# Binding a RimJ/RimL family acetyltransferase

A protein surface that mixes aromatic rings with charged groups poses a double problem. A binder must cover nonpolar patches to displace water, yet compensate the polar groups it buries along the way. The site examined here, formed by strands, helices and loops of a RimJ/RimL family protein N-acetyltransferase from Paenibacillaceae, has this mixed character.

The target sequence is: MKIEIKLITPDEVEAYWQLRLLALQDSPEAFGATYEDSVGTPLDTVRGRIQLQADNFILGAYTEEGELVGMVGFRRYDGTKVQHKGFVWGMFVSPKARQQSVGRKLLQHLLERVERVEDLDQVTLMVVTSNEQARKLYLSLGFEVYGLERCALKYRGVYYDEELMVYRLNRS

The starting design, a 66-residue minibinder of two helices joined by a loop, is: MTQAERNEAILRRLERMRAQVQEMERELYQYAADNGGASSAFTYQMEKLWDAEGAVNVRIEQVRAQ

Predicted structure:
């Protein structure tokens, strides 16, 4: 399967939101948000999540046919003392596109983009400890574990631990 | 008060609300930085603030189009 990685634009909000809602149904333990709390959000409101800035964006993975099958977001922290930091959020690859390195391509493109952001020193993310595939991917890209939050999420009576990971950018 | 004057007053109120939401976002980013980073619980709370800001921006755009 040939995959193109590019920015998701606000005009693509409907496709974005359908993939996000699928993510919340498919992998509820991987996200703080739930399908139940999200499904009623108006699309015009959701459109505001989709920014086209060097330090605030969402990447999509598209098939040759133009279908959105994966996504990952990046946001820089806002604040004078914390704007050297940013975080990865909303990582998801559709089941139909799995086992084809889509997640790796998304993150590689994300890291390439943020390397160009001035005064950004580190990129963080979280991963549920039971997601060994994602954890191995992040480690292979140069992320390192710096924390563990036990019982970080509780969903339908089940607790999930999260590892906190950091990628340090080369800055002068 | 004319419609233009009413719209201007509404816009000033909406812009103040947007500024307040943006301040809450900055405080939450600072909290995450002070407490080891952005967990899923933090990201979820931040998503709620992003959506609140989005809703205010939609209303601002609607009033400006009148």
């Amino acid at each position: 399967m040939k995959i193109e990685i590019k920015l998701i634009t606000p005009d693509e909000v409907e496709a974005y939101w359908q993939l996000r809602l699928l993510a919340l149904q498919d992998s509820p333990e991987a996200f703080g948000a739930t399908y139940e709390d999200s499904v009623g959000t108006p699309l015009d409101t959701v459109r505001g999540r989709i920014q086209l800035q060097a330090d605030n964006f969402i990447l999509g993975a598209y098939t040759e046919e133009g279908e959105l099958v994966g996504m990952v977001g990046f946001r820089r922290y806002d604040g004078t003392k914390v704007q050297h930091k940013g975080f990865v959020w909303g990582m998801f690859v559709s089941p139909k596109a799995r086992q084809q390195s889509v997640g790796r391509k998304l993150l590689q493109h994300l890291l390439e983009r943020v390397e160009r952001v001035e005064d950004l020193d580190q990129v963080t993310l979280m991963v549920v400890t039971s997601n060994e595939q994602a954890r191995k991917l992040y480690l292979s890209l140069g992320f390192e574990v710096y924390g563990l939050e036990r019982c970080a999420l509780k969903y339908r009576g089940v607790y999930y631990d999260e590892e906190l990971m950091v990628y340090r950018l080369n800055r002068s | 008060m004319t419609q233009a004057e009413r719209n201007e007053a509404i816009l000033r109120r909406l812009e103040r609300m947007r500024a307040q939401v943006q301040e809450m976002e900055r405080e939450l980013y600072q909290y995450a930085a002070d407490n080891g980073g952005a967990s899923s619980a933090f990201t979820y709370q931040m998503e709620k603030l992003w959506d609140a800001e989005g809703a205010v921006n939609v209303r601002i755009e609607q009033v400006r189009a009148q």

All structures and binding effects here are computed, not measured, and the predictions may be mistaken. Each candidate is made from the best design so far and compared with it, and every replacement is in the binder.

## The two helices and their connecting loop

The first candidate, Ala32Leu/Glu47Arg, is predicted to bind far more weakly. Before the change, Ala32 in helix 1 rests on the target's Tyr77, while Glu47 in helix 2 forms salt bridges with target Arg20 and Arg49 and lies against Trp89. Afterwards no reliable binding arrangement emerges. Putting a positive charge beside two arginines is a plausible cause, although the larger leucine may contribute.

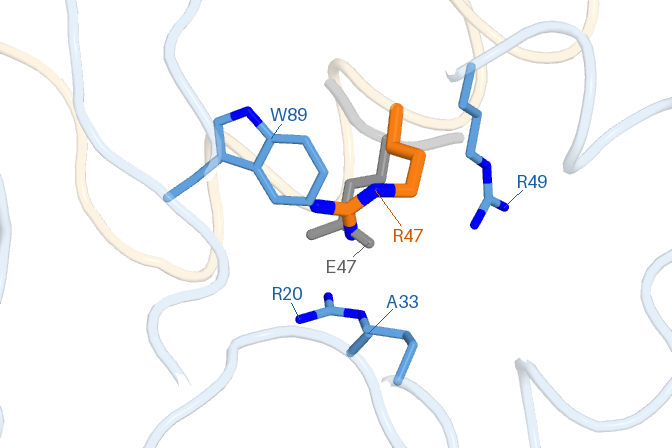
Glu47Arg beside target Arg20, Arg49 and Trp89, with the old side chain in gray, the new one in orange and the target's residues in blue. Throughout, dashed lines are the polar contacts of just the one model drawn; a bond that most other predictions lack is treated as absent in the text.

Ser39Thr/Gly54Ser is predicted to bind more tightly. In the loop, serine only grazes the target, whereas threonine's extra methyl group allows packing against target Leu164. In helix 2, Gly54 hardly reaches target Thr45, but serine packs against it and hydrogen-bonds to its backbone. Either small addition could account for the gain, and both are carried forward.

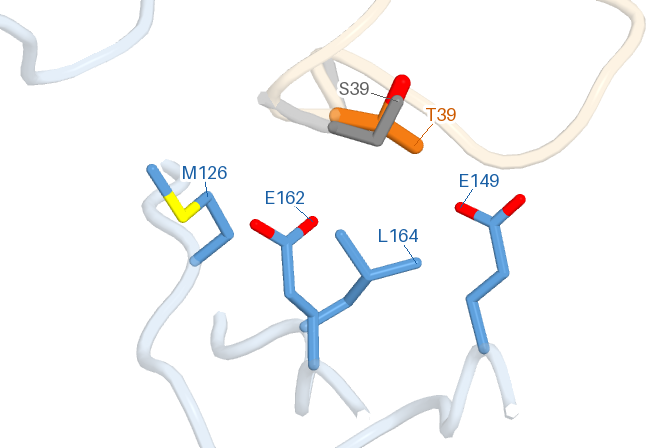
Ser39Thr near target Met126, Glu149, Glu162 and Leu164.

Ala33Ser is predicted to be tolerated, with no clear gain. This helix 1 position keeps its contacts with target Tyr77 and Val82 and adds a hydrogen bond to Lys85, while binder Thr39 loses its packing on Leu164. The new bond may do little more than replace one to water, and alanine stays.

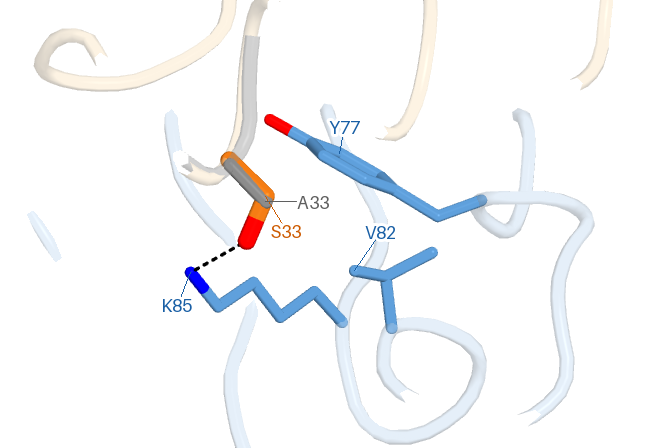
Ala33Ser with target Tyr77, Val82 and Lys85.

With Tyr29Phe, computed binding goes down. Both rings sit in helix 1 against target Tyr77, Asp78 and Phe87. Elsewhere, binder Glu25 gains a salt bridge to target Arg75, and Thr39 slips off Leu164. The hydroxyl seems to matter, although the contacts at position 29 do not show why.

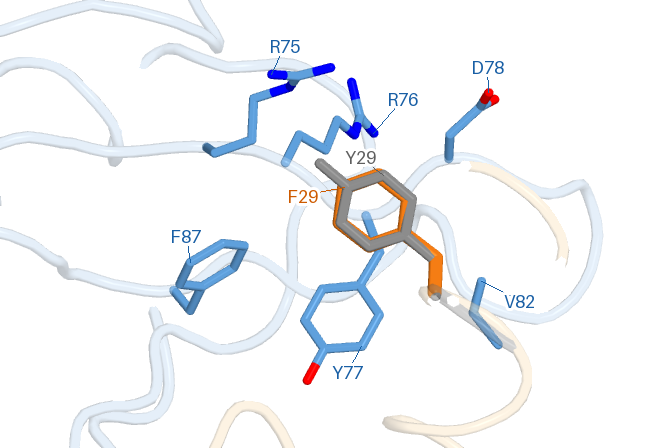
Tyr29Phe among target Arg75, Tyr77, Asp78 and Phe87.

Ala32Gln/Ser54Ala is expected to be a weaker binder. Glutamine, like the alanine at this stage, only brushes target Tyr77. Ala54 still packs on target Thr45 but has no hydroxyl to bond with its backbone, and binder Ala38 loses a backbone hydrogen bond to Tyr77. The result fits a useful role for Ser54 without isolating it.

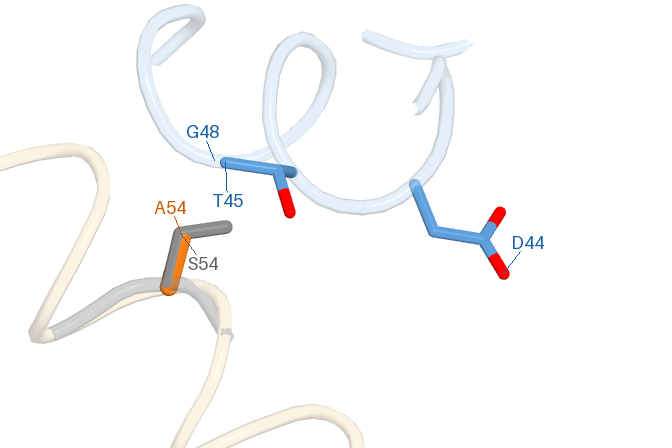
Ser54Ala near target Asp44, Thr45 and Gly48.

Tyr44Trp is expected to hurt. The tyrosine, in helix 2, lies over the target's Gly32 and Ala33 and hydrogen-bonds to Asp37. Tryptophan keeps the packing but not the bond. Glycine and alanine leave the target backbone exposed for a ring to rest on, and the larger indole may fit this spot less well.

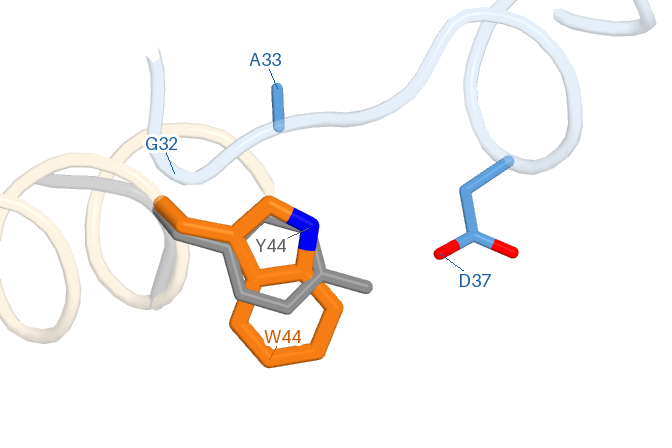
Tyr44Trp over target Gly32, Ala33 and Asp37.

For Ala38Gly/Thr39Ile, computed binding falls sharply, and the complex can no longer be modelled with confidence. In the parent loop, Ala38 packs on target Phe87 and bonds through its backbone to Tyr77, while Thr39 meets Leu164. Glycine removes a methyl group and adds flexibility, and isoleucine adds nonpolar bulk. Either could upset the loop's fit.

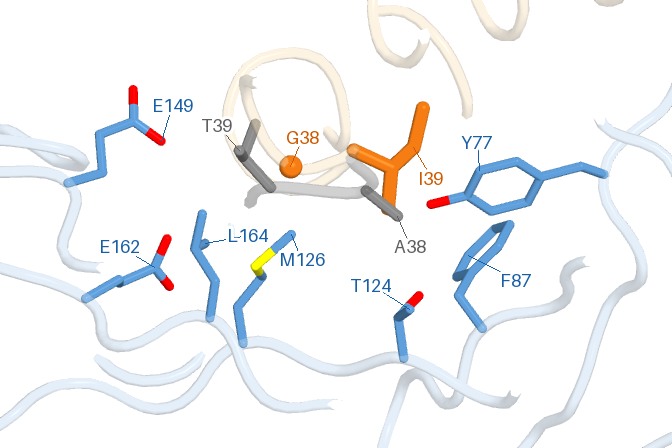
Ala38Gly/Thr39Ile with target Tyr77, Phe87, Met126 and Leu164.

## Helix 2 and the target's charged and aromatic groups

Glu47Gln is predicted to bind more weakly. Glutamine still lies against target Trp89, but a hydrogen bond to Arg20 replaces the salt bridges with Arg20 and Arg49. Because the two side chains are nearly the same shape, the comparison points to the value of the negative charge.

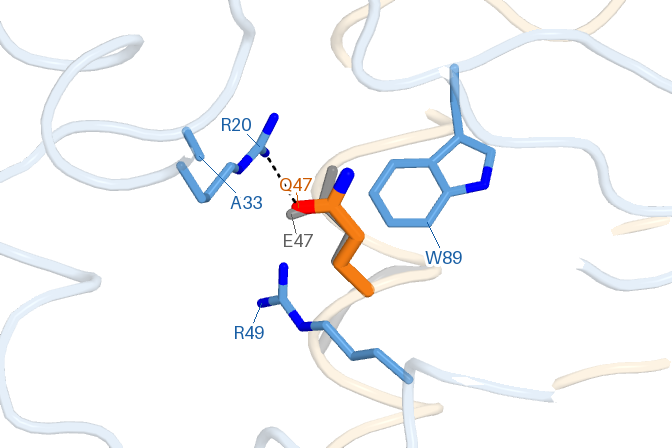
Glu47Gln beside target Arg20, Arg49 and Trp89.

Ala32Val/Trp50Asp is predicted to be severely damaging. Valine makes closer contact with target Tyr77. In helix 2, however, a tryptophan that spans target Arg75, Phe87 and Trp89 gives way to an aspartate that only forms a salt bridge with Arg75. Neighboring contacts shift: binder Glu25 and Tyr29 also engage Arg75, while Arg26 loses its salt bridge to target Asp78 and Glu47 leaves Trp89. The new polar contacts probably cannot repay the lost aromatic surface, though valine's share is unknown.

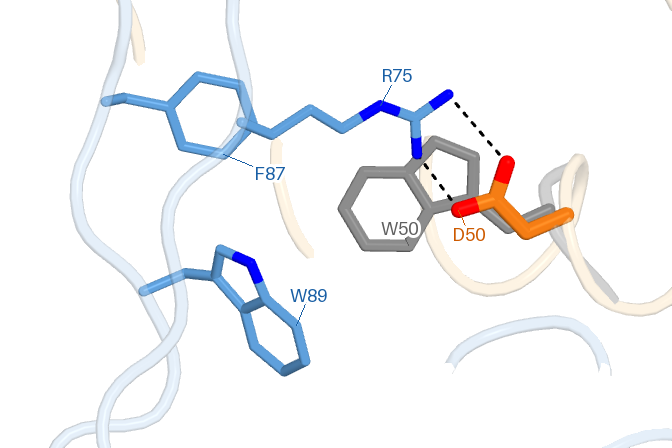
Trp50Asp against target Arg75, Phe87 and Trp89.

Ser40Gly lowers computed binding. At the start of helix 2, serine packs on target Met126 and Leu153 and hydrogen-bonds to Glu162 through both backbone and side chain. Glycine retains only the backbone bond, which suggests that even this small side chain contributes to the fit.

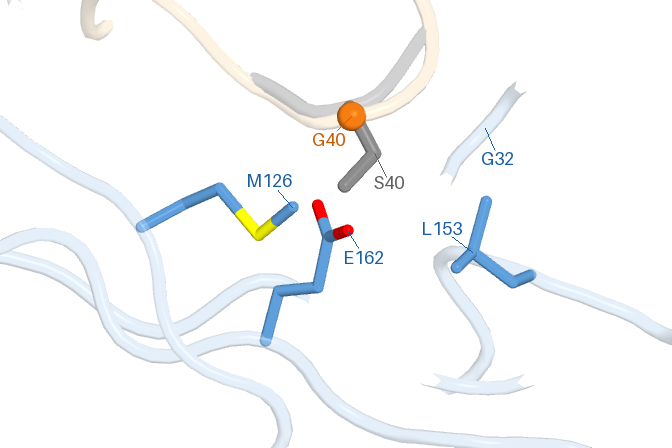
Ser40Gly near target Met126, Leu153 and Glu162.

Tyr44Phe leaves computed binding essentially unchanged, and tyrosine is retained. Phenylalanine covers target Gly32 and Ala33 without bonding to Asp37. That bond therefore appears dispensable, and tryptophan's earlier penalty more likely reflects its size or shape.

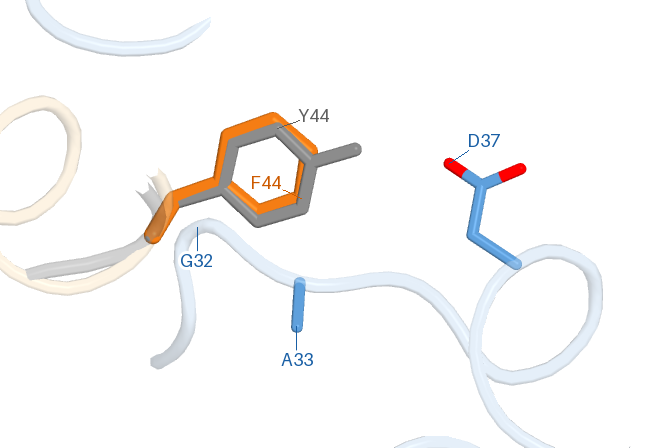
Tyr44Phe over target Gly32, Ala33 and Asp37.

Tyr44Leu/Glu47Tyr is expected to be a much weaker binder. Leucine still touches target Gly32 and Ala33 but offers no flat ring. Tyr47 keeps contact with target Trp89 and hydrogen-bonds to Arg20, yet both salt bridges disappear, as does the backbone bond from binder Ser40 to target Glu162. The lost charge probably explains part of the decline, as with glutamine, and leucine may add to it.

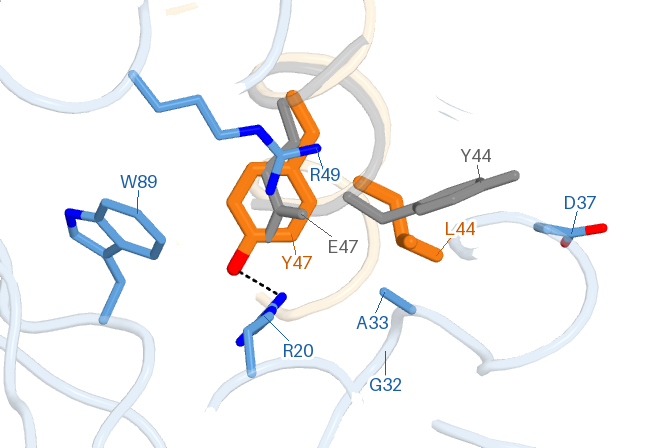
Tyr44Leu/Glu47Tyr with target Arg20, Gly32, Ala33, Arg49 and Trp89.

## Along helix 1

Tyr29Ile is predicted to bind much more weakly. Isoleucine touches target Tyr77 and Asp78 but no longer reaches Phe87. Binder Arg26 also loses its packing and salt bridge with Asp78, while binder Phe42 gains contact with Tyr77. Together with the milder phenylalanine result, this suggests that both the ring and its hydroxyl are useful.

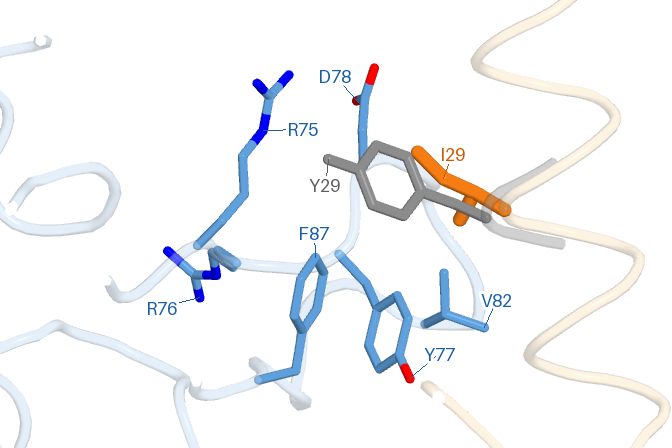
Tyr29Ile among target Tyr77, Asp78 and Phe87.

Met17Arg is predicted to be advantageous and is carried forward. Neither residue makes a lasting contact with the target, although binder Ala32 now packs against target Tyr77. The contacts do not explain how this comes about, and an indirect effect on the helices or on overall charge is only a possibility.

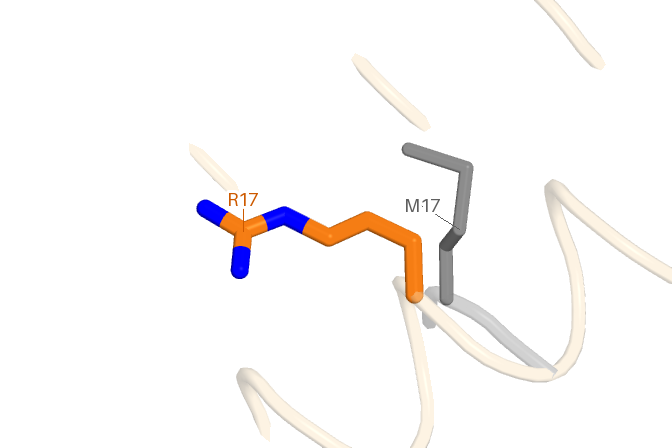
Met17Arg, with no target residue close enough to be drawn.

## The polar contacts of helix 2

With Glu47Asp/Asp51Tyr, computed binding drops steeply, and no dependable placement of the binder is found. In the parent, Asp51 packs on target Thr45 and joins Glu47 in pairing with target Arg49. Aspartate at 47 preserves the charge but shortens its reach, while tyrosine at 51 trades a charge for a bulky ring. Both could disturb the arginine network, and their effects cannot be separated.

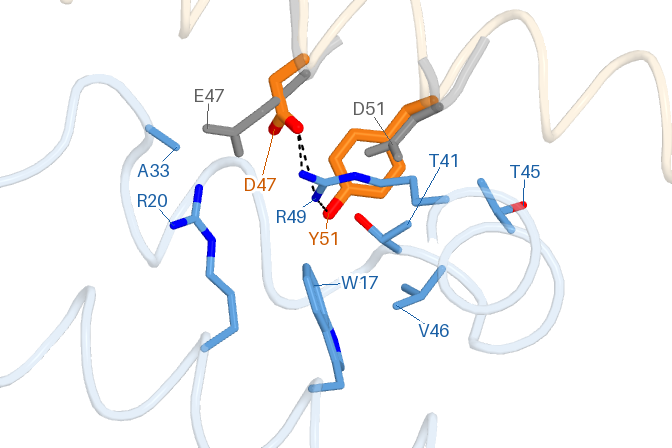
Glu47Asp/Asp51Tyr near target Arg20, Thr45 and Arg49.

Ser40Asp/Ala55Met is expected to hurt badly. Aspartate loses serine's hydrogen bonds to target Glu162 and its contact with Leu153, and places a negative charge close to that glutamate. Met55 packs on target Thr45, which alanine scarcely reaches, and binder Thr39 gains contact with Met126. Repulsion between the carboxylates is the likeliest cause, although methionine is not tested alone.

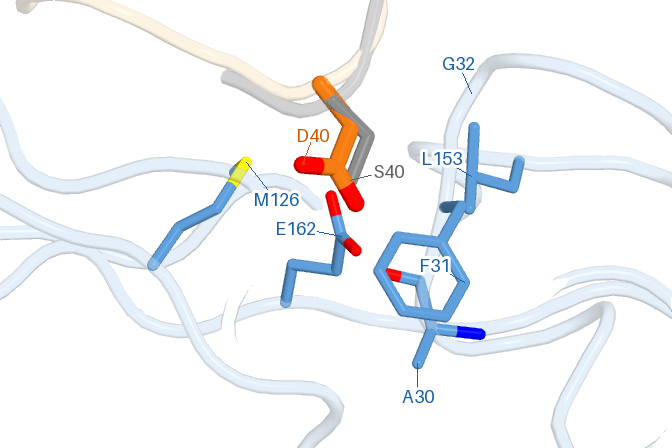
Ser40Asp near target Met126, Leu153 and Glu162.

## The periphery and the loop

Ala9Glu is predicted to be tolerated but brings no clear benefit, so it is not kept. Neither side chain at this helix 1 position has a persistent target contact, which fits the lack of effect.

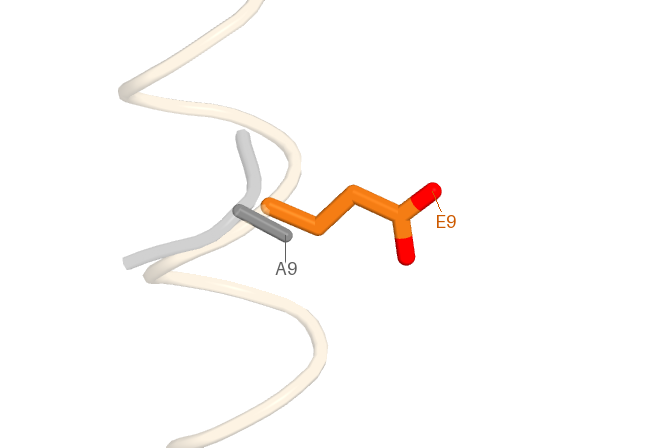
Ala9Glu, with no target residue within drawing range.

Computed binding also holds about level with Thr39Asn, and threonine stays. Asparagine exchanges packing on target Leu164 for a hydrogen bond to Glu149. This loop position apparently accepts either kind of contact from a small polar residue.

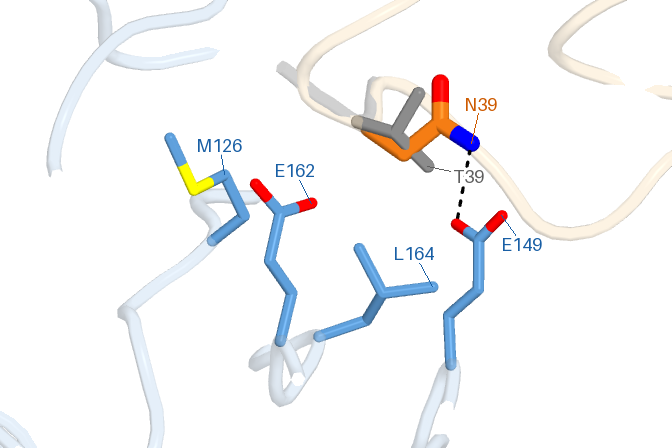
Thr39Asn with target Glu149, Glu162 and Leu164.

Ala33Val/Thr39Leu is predicted to be highly damaging and yields no trustworthy model of the complex. The parent's Ala33 fits against target Val82, and its Thr39 against Leu164. Both replacements add nonpolar bulk, so crowding is plausible. This echoes the candidate with isoleucine at 39, but each includes a second change.

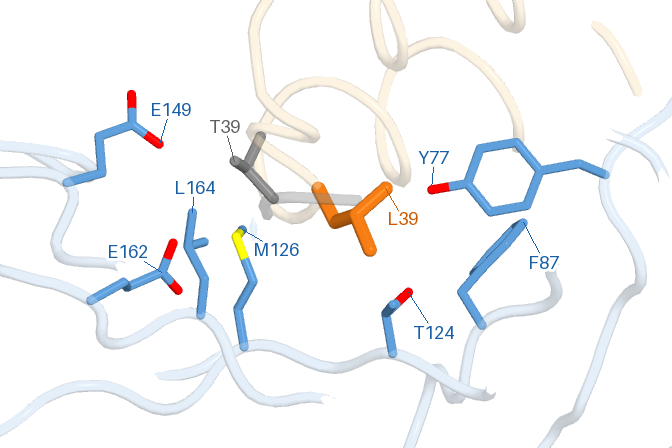
Thr39Leu near target Met126, Glu149, Glu162 and Leu164.

## The interface as a whole

The best design overall carries Met17Arg/Ser39Thr/Gly54Ser. It is predicted to bind far more tightly than the starting design, and its interface is modelled with confidence.

Its sequence is: MTQAERNEAILRRLERRRAQVQEMERELYQYAADNGGATSAFTYQMEKLWDAESAVNVRIEQVRAQ

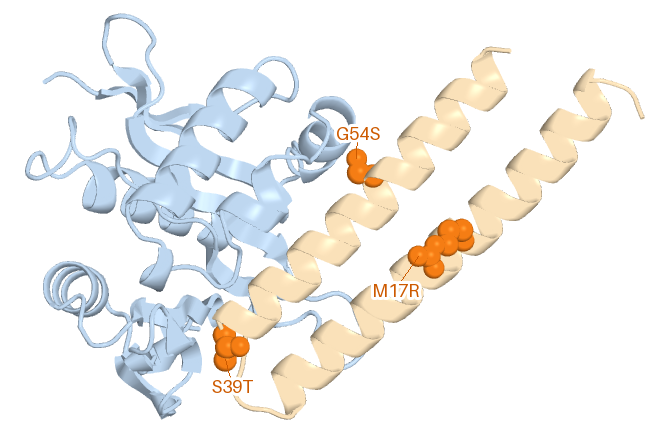
The whole final complex, with the target in pale blue, the binder in pale orange and the side chains that differ from the start as orange spheres.

The predictions favor a binder that covers the target's aromatic patch with rings of its own: tyrosine at 29 against Tyr77 and Phe87, and probably tryptophan at 50 across Arg75, Phe87 and Trp89. At binder position 44, tyrosine or phenylalanine suits the target's Gly32 and Ala33 better than tryptophan. Target Arg20 and Arg49 call for glutamate at 47, with Asp51 in a likely supporting role.

Elsewhere the predictions favor small side chains: serine at 40 facing target Glu162, threonine or asparagine at 39, alanine or serine at 33, and probably serine at 54 against target Thr45. Arginine at 17 is expected to help without a direct contact. The changes to avoid are removing the charge at 47, giving up the rings at 29 or 50, and placing an acid beside Glu162. Larger side chains at 32 and 33, and bulky nonpolar ones at 39, also warrant caution, though that evidence comes only from paired replacements.